Researcher: A tyrosine on a loop, flanked by serines, is the most distinctive residue of this site on a cyclophilin-like domain-containing protein from Pseudomonadota. The starting design is a helical minibinder of 73 residues.

Target sequence: MPIGRLGPRVGALLLGLLVLGGCEAGQPAAPGKAAAAAPDAGAASSKPEESRMWMTVNERRFAITLADSAAARAFAALLPLTLDMSELNGNEKYVSLPQALPTNASRPGTIRNGDLMLYGSDTLVVFYLTFDSSYSYTRLGRVDNAAGLAQALGRDGVRVVFTQD

Starting binder: SRERREREYEELLRIYERFKEYKKNPEYSKYSKNLKYLIKMFSDFIENSDPEEDPDELDFLLDKGRWLMRKLQ

How do they fit together?

Modeller: Every structure and outcome here is a computer prediction, with no laboratory measurement behind it. That tyrosine is the target's Tyr135, and the binder's Met41, Glu57, Phe60 and Leu61 gather around it. The binder's second helix also crosses the target's strands, with Asn34 hydrogen bonding to Tyr94 and the Glu87 backbone, and Tyr37 resting on Leu88, Tyr94, Tyr119 and Thr123. On the third helix, Trp67 covers the target's Glu87, Leu88 and Asn89.

Researcher: What happens with lysine 40 to threonine, aspartate 44 to asparagine and aspartate 56 to proline in the binder?

Modeller: The combination is predicted to be very damaging, leaving no reliable pose. In the starting design, Lys40 grazes the target's Tyr119, Asp44 hydrogen bonds to it, and Asp56 makes a backbone hydrogen bond with the target's Ser134. Proline could disturb the third helix, but the blame cannot be divided among these mutations.

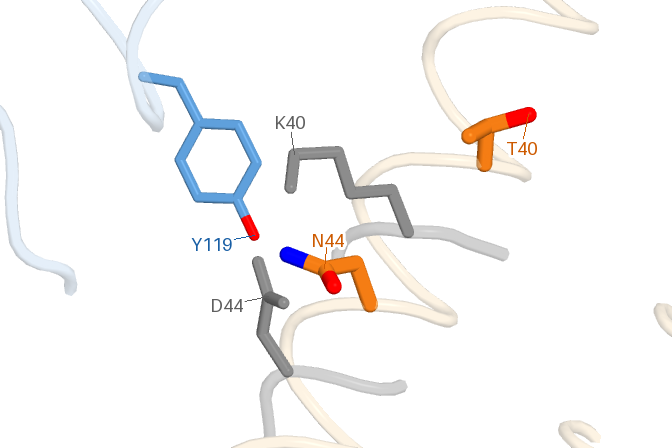
Lysine 40 to threonine and aspartate 44 to asparagine beside the target's Tyr119, with old side chains gray, new ones orange and target residues blue. The close-ups each come from a single predicted structure, whose polar contacts are dashed; the text goes by what most predictions agree on, which may be fewer bonds.

Researcher: And arginine 14 to glutamate, on the first helix?

Modeller: It is predicted to be tolerated, ranking about level with the start. Neither side chain holds a contact with the target, which may be why reversing the charge matters little. The backbone hydrogen bond from Asp56 to the target's Ser134 disappears at no evident cost. The starting design remains the running best.

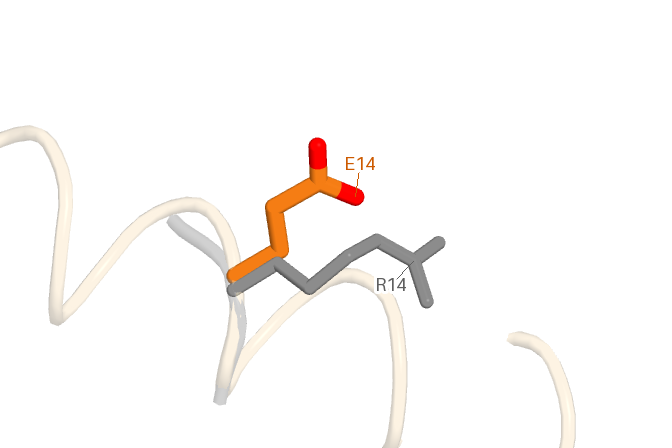
Arginine 14 to glutamate, with no target residue close enough to draw.

Researcher: How about arginine 18 to glutamate, leucine 35 to tyrosine and methionine 41 to lysine?

Modeller: That design ranks far worse, and its placement on the target becomes uncertain. Of the original residues, only Met41 has lasting contact, lying against the target's Tyr119 and Tyr135. A charge may sit badly between those rings, although the other mutations could also upset the binder's fold.

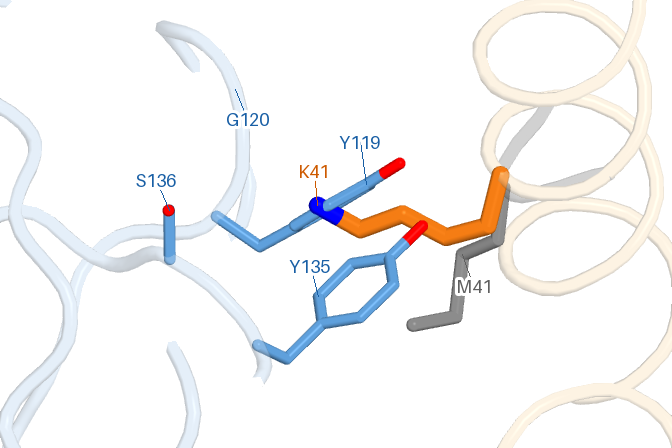
Methionine 41 to lysine near the target's Tyr119 and Tyr135, laid onto the earlier pose.

Researcher: What does lysine 64 to leucine do on the third helix?

Modeller: It gives a much poorer predicted binder, without a dependable pose. Lys64 lays its chain along the target's Leu88 and Asn89 and ends in a salt bridge to Glu92. Leucine offers a nonpolar surface but no partner for that carboxylate, which probably explains the loss.

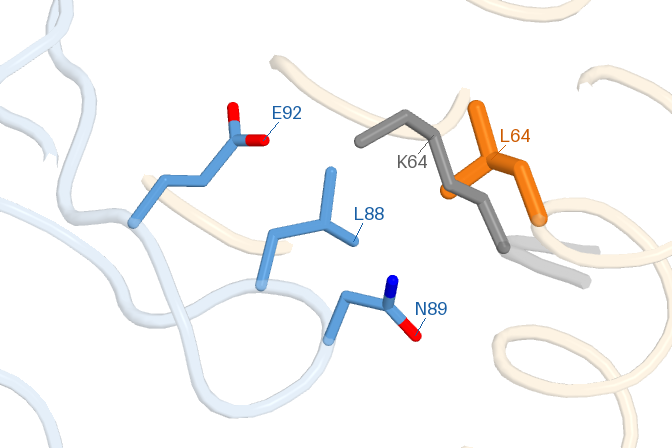
Lysine 64 to leucine by the target's Leu88, Asn89 and Glu92, laid onto the earlier pose.

Researcher: And lysine 33 to valine, on the second helix?

Modeller: This is computed to be highly unfavorable, and no convincing complex emerges. Lys33 hydrogen bonds to the target's Tyr94 through its backbone, which valine could do in principle, so the contacts do not explain the result. Valine's branched side chain is less comfortable in a helix, but that is only a possible cause.

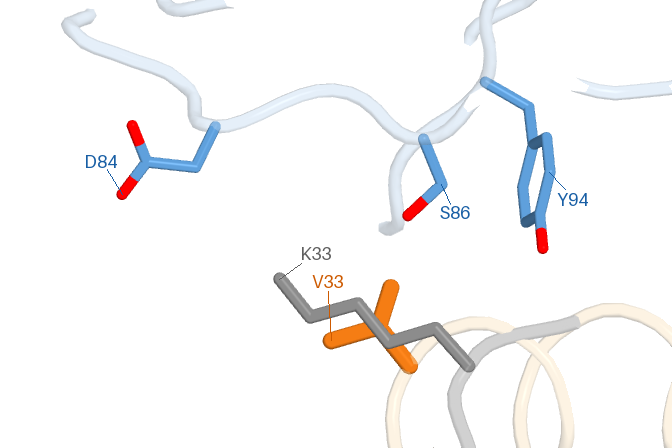
Lysine 33 to valine near the target's Asp84, Ser86 and Tyr94.

Researcher: What about lysine 64 to arginine?

Modeller: The design is predicted to bind much more tightly and becomes the running best. Arg64 keeps the packing against the target's Leu88 and Asn89 and the salt bridge to Glu92, while adding a hydrogen bond to Asn91. Its broad guanidinium group can serve neighboring acceptors at once, a likely source of the gain. The pose also shifts, and Asp56 lets go of the target's Ser134.

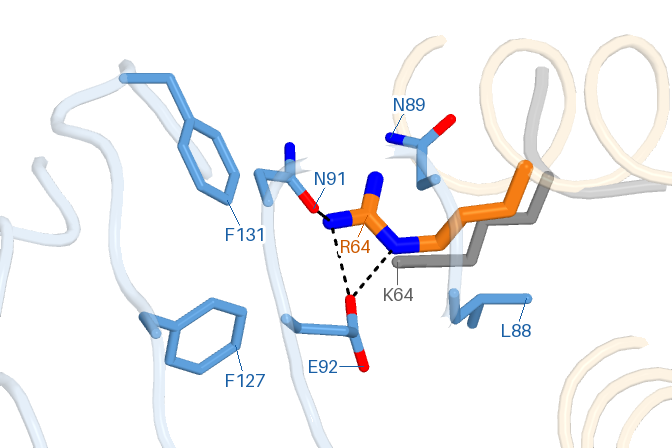
Lysine 64 to arginine among the target's Leu88, Asn89, Asn91 and Glu92.

Researcher: From there, how do lysine 33 to arginine, leucine 38 to alanine and arginine 64 to methionine fare?

Modeller: Together they rank far worse, with no trustworthy pose. Methionine cannot reproduce the bonds from Arg64 to the target's Asn91 and Glu92, and alanine removes most of the side chain that touches Leu88. Position 33, whose backbone meets the target's Tyr94, changes too, so no single cause is established.

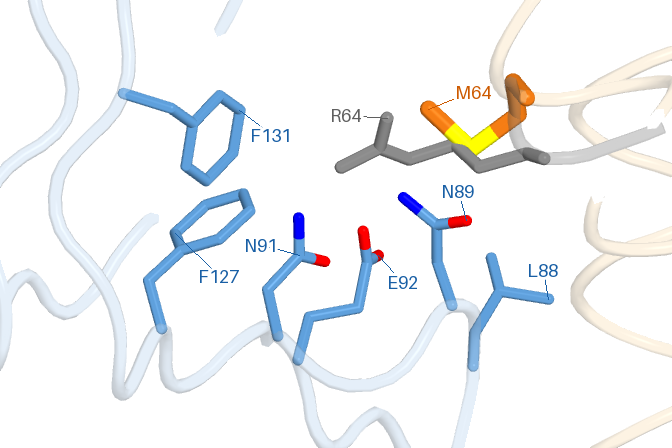
Arginine 64 to methionine near the target's Asn91 and Glu92, laid onto the earlier pose.

Researcher: What comes of arginine 2 to glutamate, arginine 14 to glutamate and leucine 61 to valine?

Modeller: The set is predicted to be advantageous, and all three carry forward into the running best. Positions 2 and 14 stay clear of the target, while Val61 rests on the target's Tyr135 as leucine does, and the pose shifts. A shorter side chain might let the helix settle differently, or the altered charge might help. Position 14 makes little difference alone in the starting design, but the credit here remains shared.

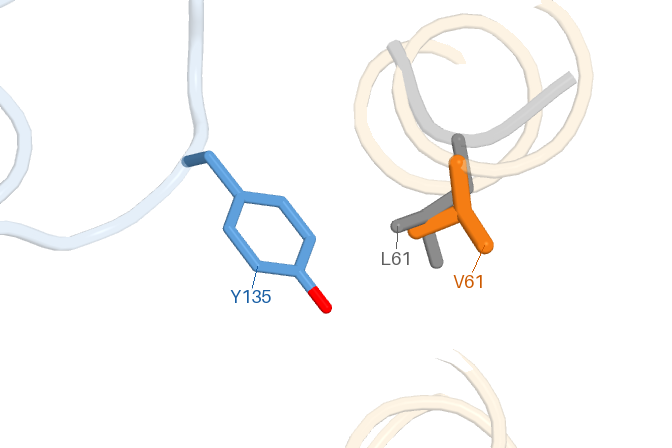
Leucine 61 to valine beside the target's Tyr135.

Researcher: Suppose we take glutamate 14 to arginine, lysine 33 to serine and methionine 41 to glutamine?

Modeller: The result is a far poorer predicted binder. Arg14 stays away from the target, and Ser33 merely brushes Tyr94, losing the backbone hydrogen bond. Gln41 still lies against the target's Tyr119 and Tyr135, but hydrogen bonds to Tyr137 in place of methionine's backbone bond to Tyr135. As the pose shifts, Asn34 and Phe45 gain packing, while Tyr37 loses a hydrogen bond to the target's Glu92, Asp54 its salt bridge to Arg107, and Glu57 its contact with Tyr135. The new contacts apparently fail to compensate.

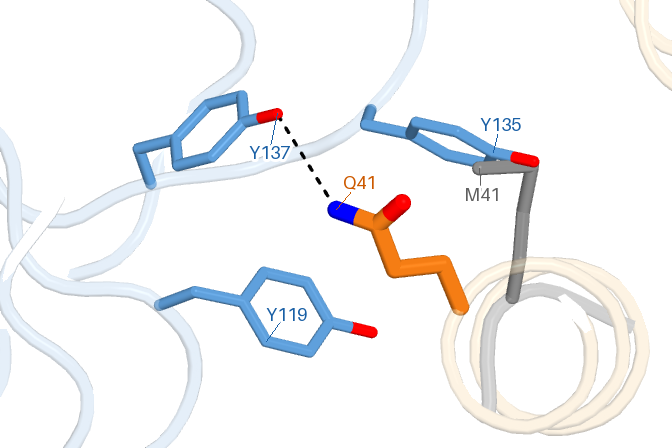
Methionine 41 to glutamine among the target's Tyr119, Tyr135 and Tyr137, with the old binder laid onto the new pose.

Researcher: And glutamate 6 to lysine, valine 61 to leucine and arginine 64 to lysine?

Modeller: That design is predicted to bind much more weakly. Position 6 makes no lasting contact either way, and Leu61 still meets the target's Tyr135. Lys64 keeps the salt bridge to the target's Glu92 but lacks the hydrogen bond to Asn91, and Phe60 comes away from Tyr137. This agrees with the earlier preference for arginine, though it does not isolate it.

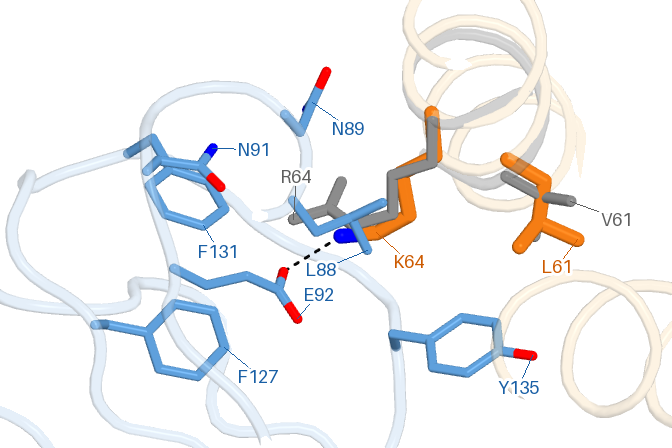
Arginine 64 to lysine and valine 61 to leucine near the target's Asn91, Glu92 and Tyr135.

Researcher: What is the effect of phenylalanine 60 to tyrosine, on the third helix?

Modeller: It ranks worse than the running best. Phe60 nestles against the target's Phe131, Ser133, Tyr135 and Tyr137. Tyrosine keeps the rest of that packing but meets Tyr137 through a hydrogen bond instead. A hydroxyl must shed water to enter such an aromatic patch, and the new bond may not repay that cost.

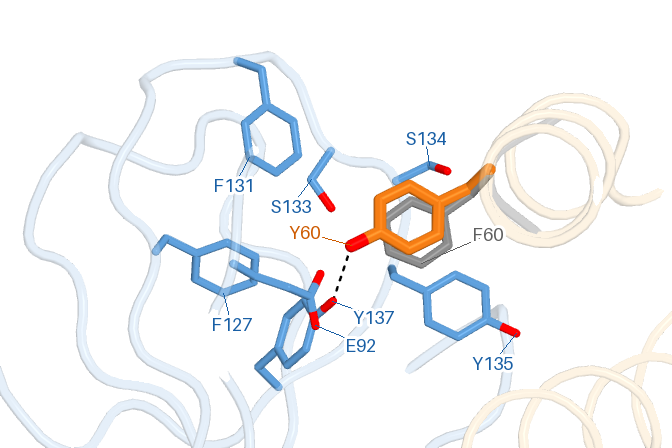
Phenylalanine 60 to tyrosine among the target's Phe131, Ser133, Tyr135 and Tyr137, with the old binder laid onto the new pose.

Researcher: How does lysine 40 to phenylalanine fare?

Modeller: It is computed to be strongly unfavorable. Lysine only skims the target's Tyr119, whereas phenylalanine packs against it, but the binder now adopts a different pose. The rigid ring may be too bulky for the original arrangement, so a fuller local contact need not improve the whole interface.

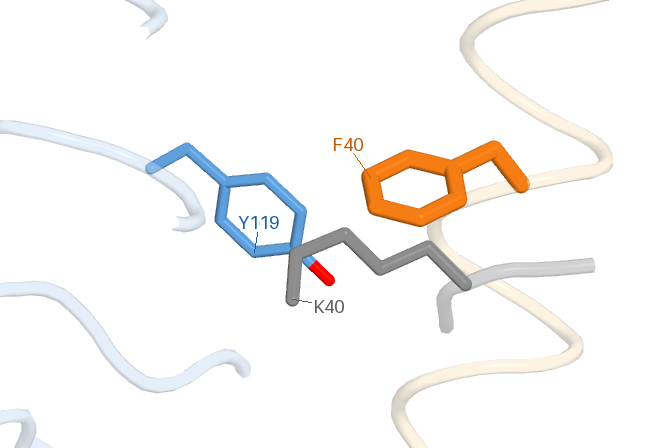
Lysine 40 to phenylalanine beside the target's Tyr119, with the old binder laid onto the new pose.

Researcher: What about arginine 64 to methionine by itself?

Modeller: Alone it is predicted to be severely damaging, and the binder finds no well-defined position. Methionine is long and flexible enough to follow the target's Leu88 and Asn89, but cannot donate hydrogen bonds to Asn91 or pair with Glu92. As with leucine, a nonpolar chain seems insufficient. This mutation could by itself account for the earlier combined design that contains it.

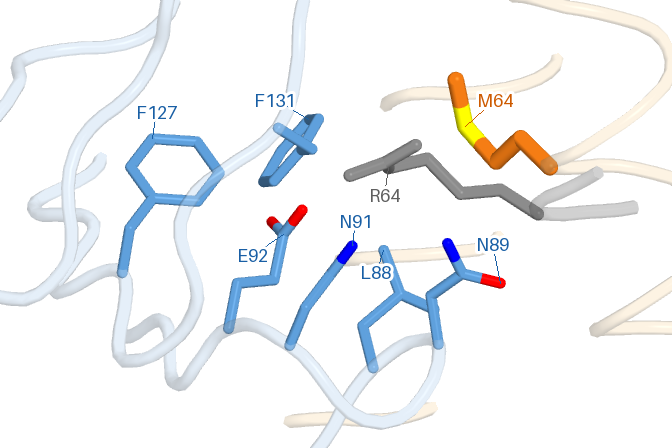
Arginine 64 to methionine by the target's Leu88, Asn89, Asn91 and Glu92, laid onto the earlier pose.

Researcher: And arginine 64 to tyrosine?

Modeller: This design ranks far worse. Tyr64 lies against the target's Leu88, Asn89 and Glu92 and hydrogen bonds to Glu92, but the salt bridge and the bond to Asn91 are gone. Phe60 also loses touch with the target's Tyr137. A neutral donor appears to be a poor substitute for a charged group that reaches both polar partners.

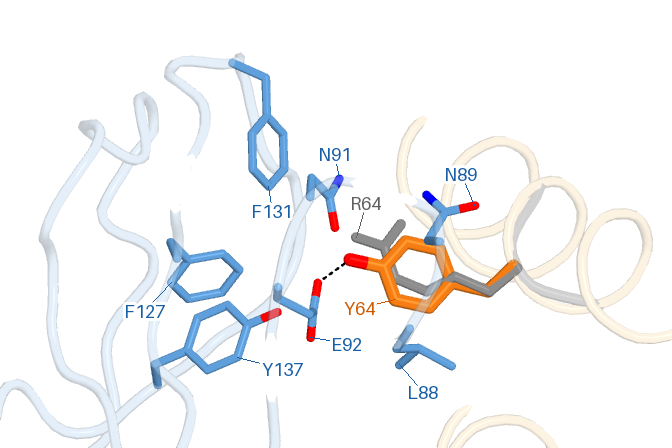
Arginine 64 to tyrosine near the target's Leu88, Asn89 and Glu92, with the old binder laid onto the new pose.

Researcher: What happens with lysine 40 to alanine?

Modeller: The mutation is predicted to be tolerated, with essentially no change in rank, so the running best keeps lysine. Both residues make only glancing contact with the target's Tyr119, suggesting that the long side chain contributes little. Hydrogen bonds from Tyr37 to the target's Glu92 and from Asp44 to Tyr119 drop out, so these seem dispensable here.

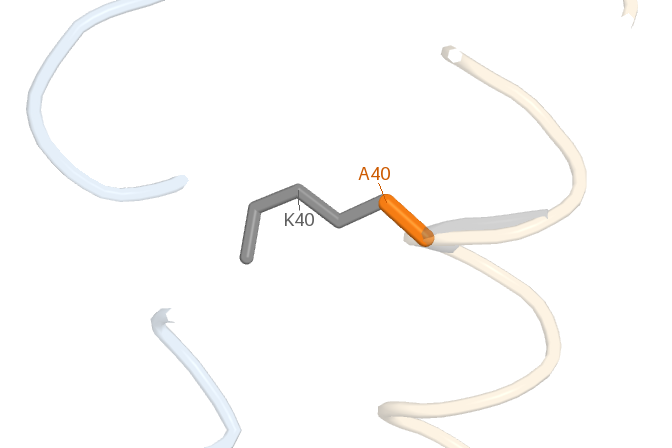
Lysine 40 to alanine, with the old binder laid onto the new pose and no target residue close enough to draw.

Researcher: How about glutamate 57 to phenylalanine, on the third helix?

Modeller: It makes a much poorer predicted binder, whose pose cannot be assigned with confidence. In the running best, Glu57 forms a salt bridge with the target's Arg107 and leans on Ser134 and Tyr135. Phenylalanine removes the charge and adds bulk beside that loop, and either could be responsible.

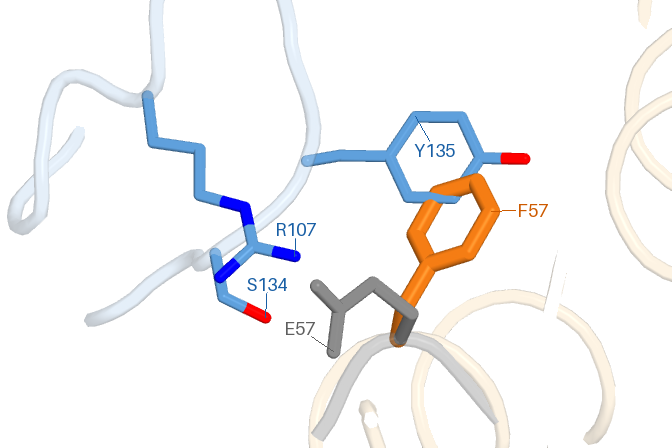
Glutamate 57 to phenylalanine near the target's Arg107, Ser134 and Tyr135, laid onto the earlier pose.

Researcher: And aspartate 54 to tyrosine, in the loop before that helix?

Modeller: This is computed to be favorable, and it joins the running best. Aspartate's salt bridge with the target's Arg107 gives way to tyrosine packing against the same residue. Aromatic rings can pair well with arginine's flat, charged end, while exposed salt bridges compete with water. With Glu57 still supplying a negative partner, the ring may add more than another carboxylate does.

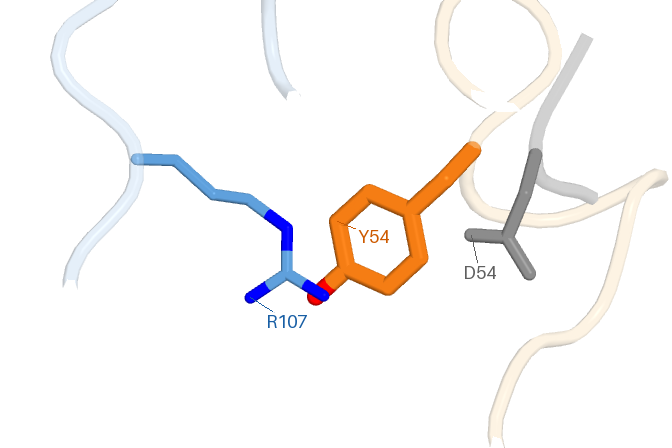
Aspartate 54 to tyrosine beside the target's Arg107.

Researcher: What does methionine 41 to arginine do?

Modeller: It is predicted to weaken binding greatly, and no credible pose remains. Met41 fits against the target's Tyr119 and Tyr135, where arginine would bring a larger, charged group. This spot probably prefers a flexible nonpolar chain, a reading that also fits the designs containing lysine or glutamine here, although those carry other mutations.

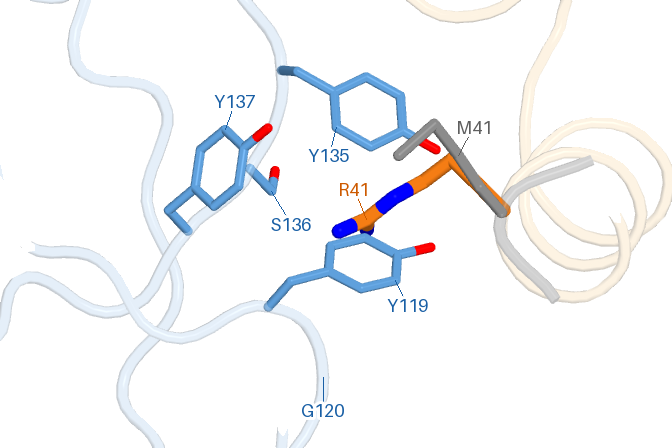
Methionine 41 to arginine among the target's Tyr119, Tyr135 and Tyr137, laid onto the earlier pose.

Researcher: And serine 49 to proline, in the loop after the second helix?

Modeller: The design ranks far worse. Neither residue has a persistent target contact, yet the pose shifts. Tyr54 and Glu57 both lose the target's Arg107, which pairs with the binder's Glu53 instead, and Phe60 leaves the target's Ser133. Proline restricts the backbone, so it may reshape the loop that positions these residues.

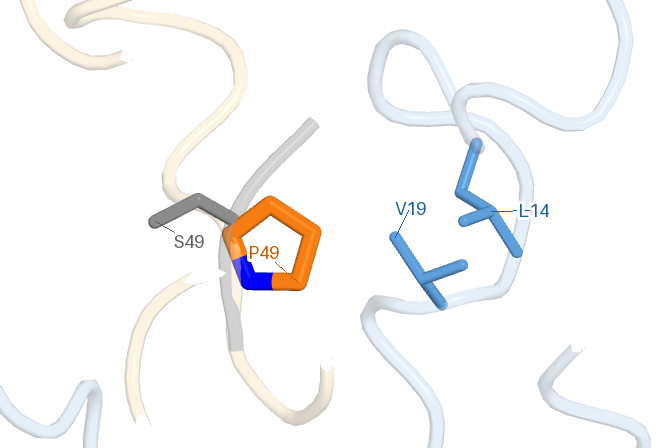
Serine 49 to proline with the target's Leu14 and Val19, showing the old binder laid onto the new pose.

Researcher: Which design is best overall?

Modeller: The one combining arginine 2 to glutamate, arginine 14 to glutamate, aspartate 54 to tyrosine, leucine 61 to valine and lysine 64 to arginine. It ranks far better than the start, and its interface is predicted with confidence.

Final binder: SEERREREYEELLEIYERFKEYKKNPEYSKYSKNLKYLIKMFSDFIENSDPEEYPDELDFVLDRGRWLMRKLQ

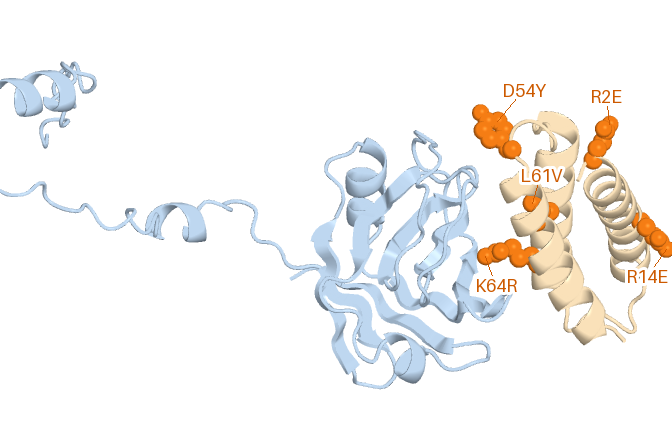
The whole final complex, with the target pale blue, the binder pale orange and side chains that differ from the start as orange spheres.

Researcher: So what does this target want from a binder?

Modeller: The predictions favor arginine at binder position 64, lying along the target's Leu88 and Asn89 and reaching both Asn91 and Glu92. Around the target's Tyr135 they favor nonpolar side chains: methionine at 41, phenylalanine at 60 and valine at 61, though valine's benefit is never isolated. The target's Arg107 is best served by glutamate at 57 together with an aromatic ring at 54. The binder's Asn34, Tyr37, Leu38 and Trp67 complete the interface over the strands, but none is varied alone.

The predictions argue against neutral replacements at 64, a positive charge at 41, an added hydroxyl at 60 and phenylalanine at 57 or 40, although 40 accepts alanine. They also favor keeping lysine over valine at 33, and keeping proline out of position 49, even though that residue has no steady contact with the target.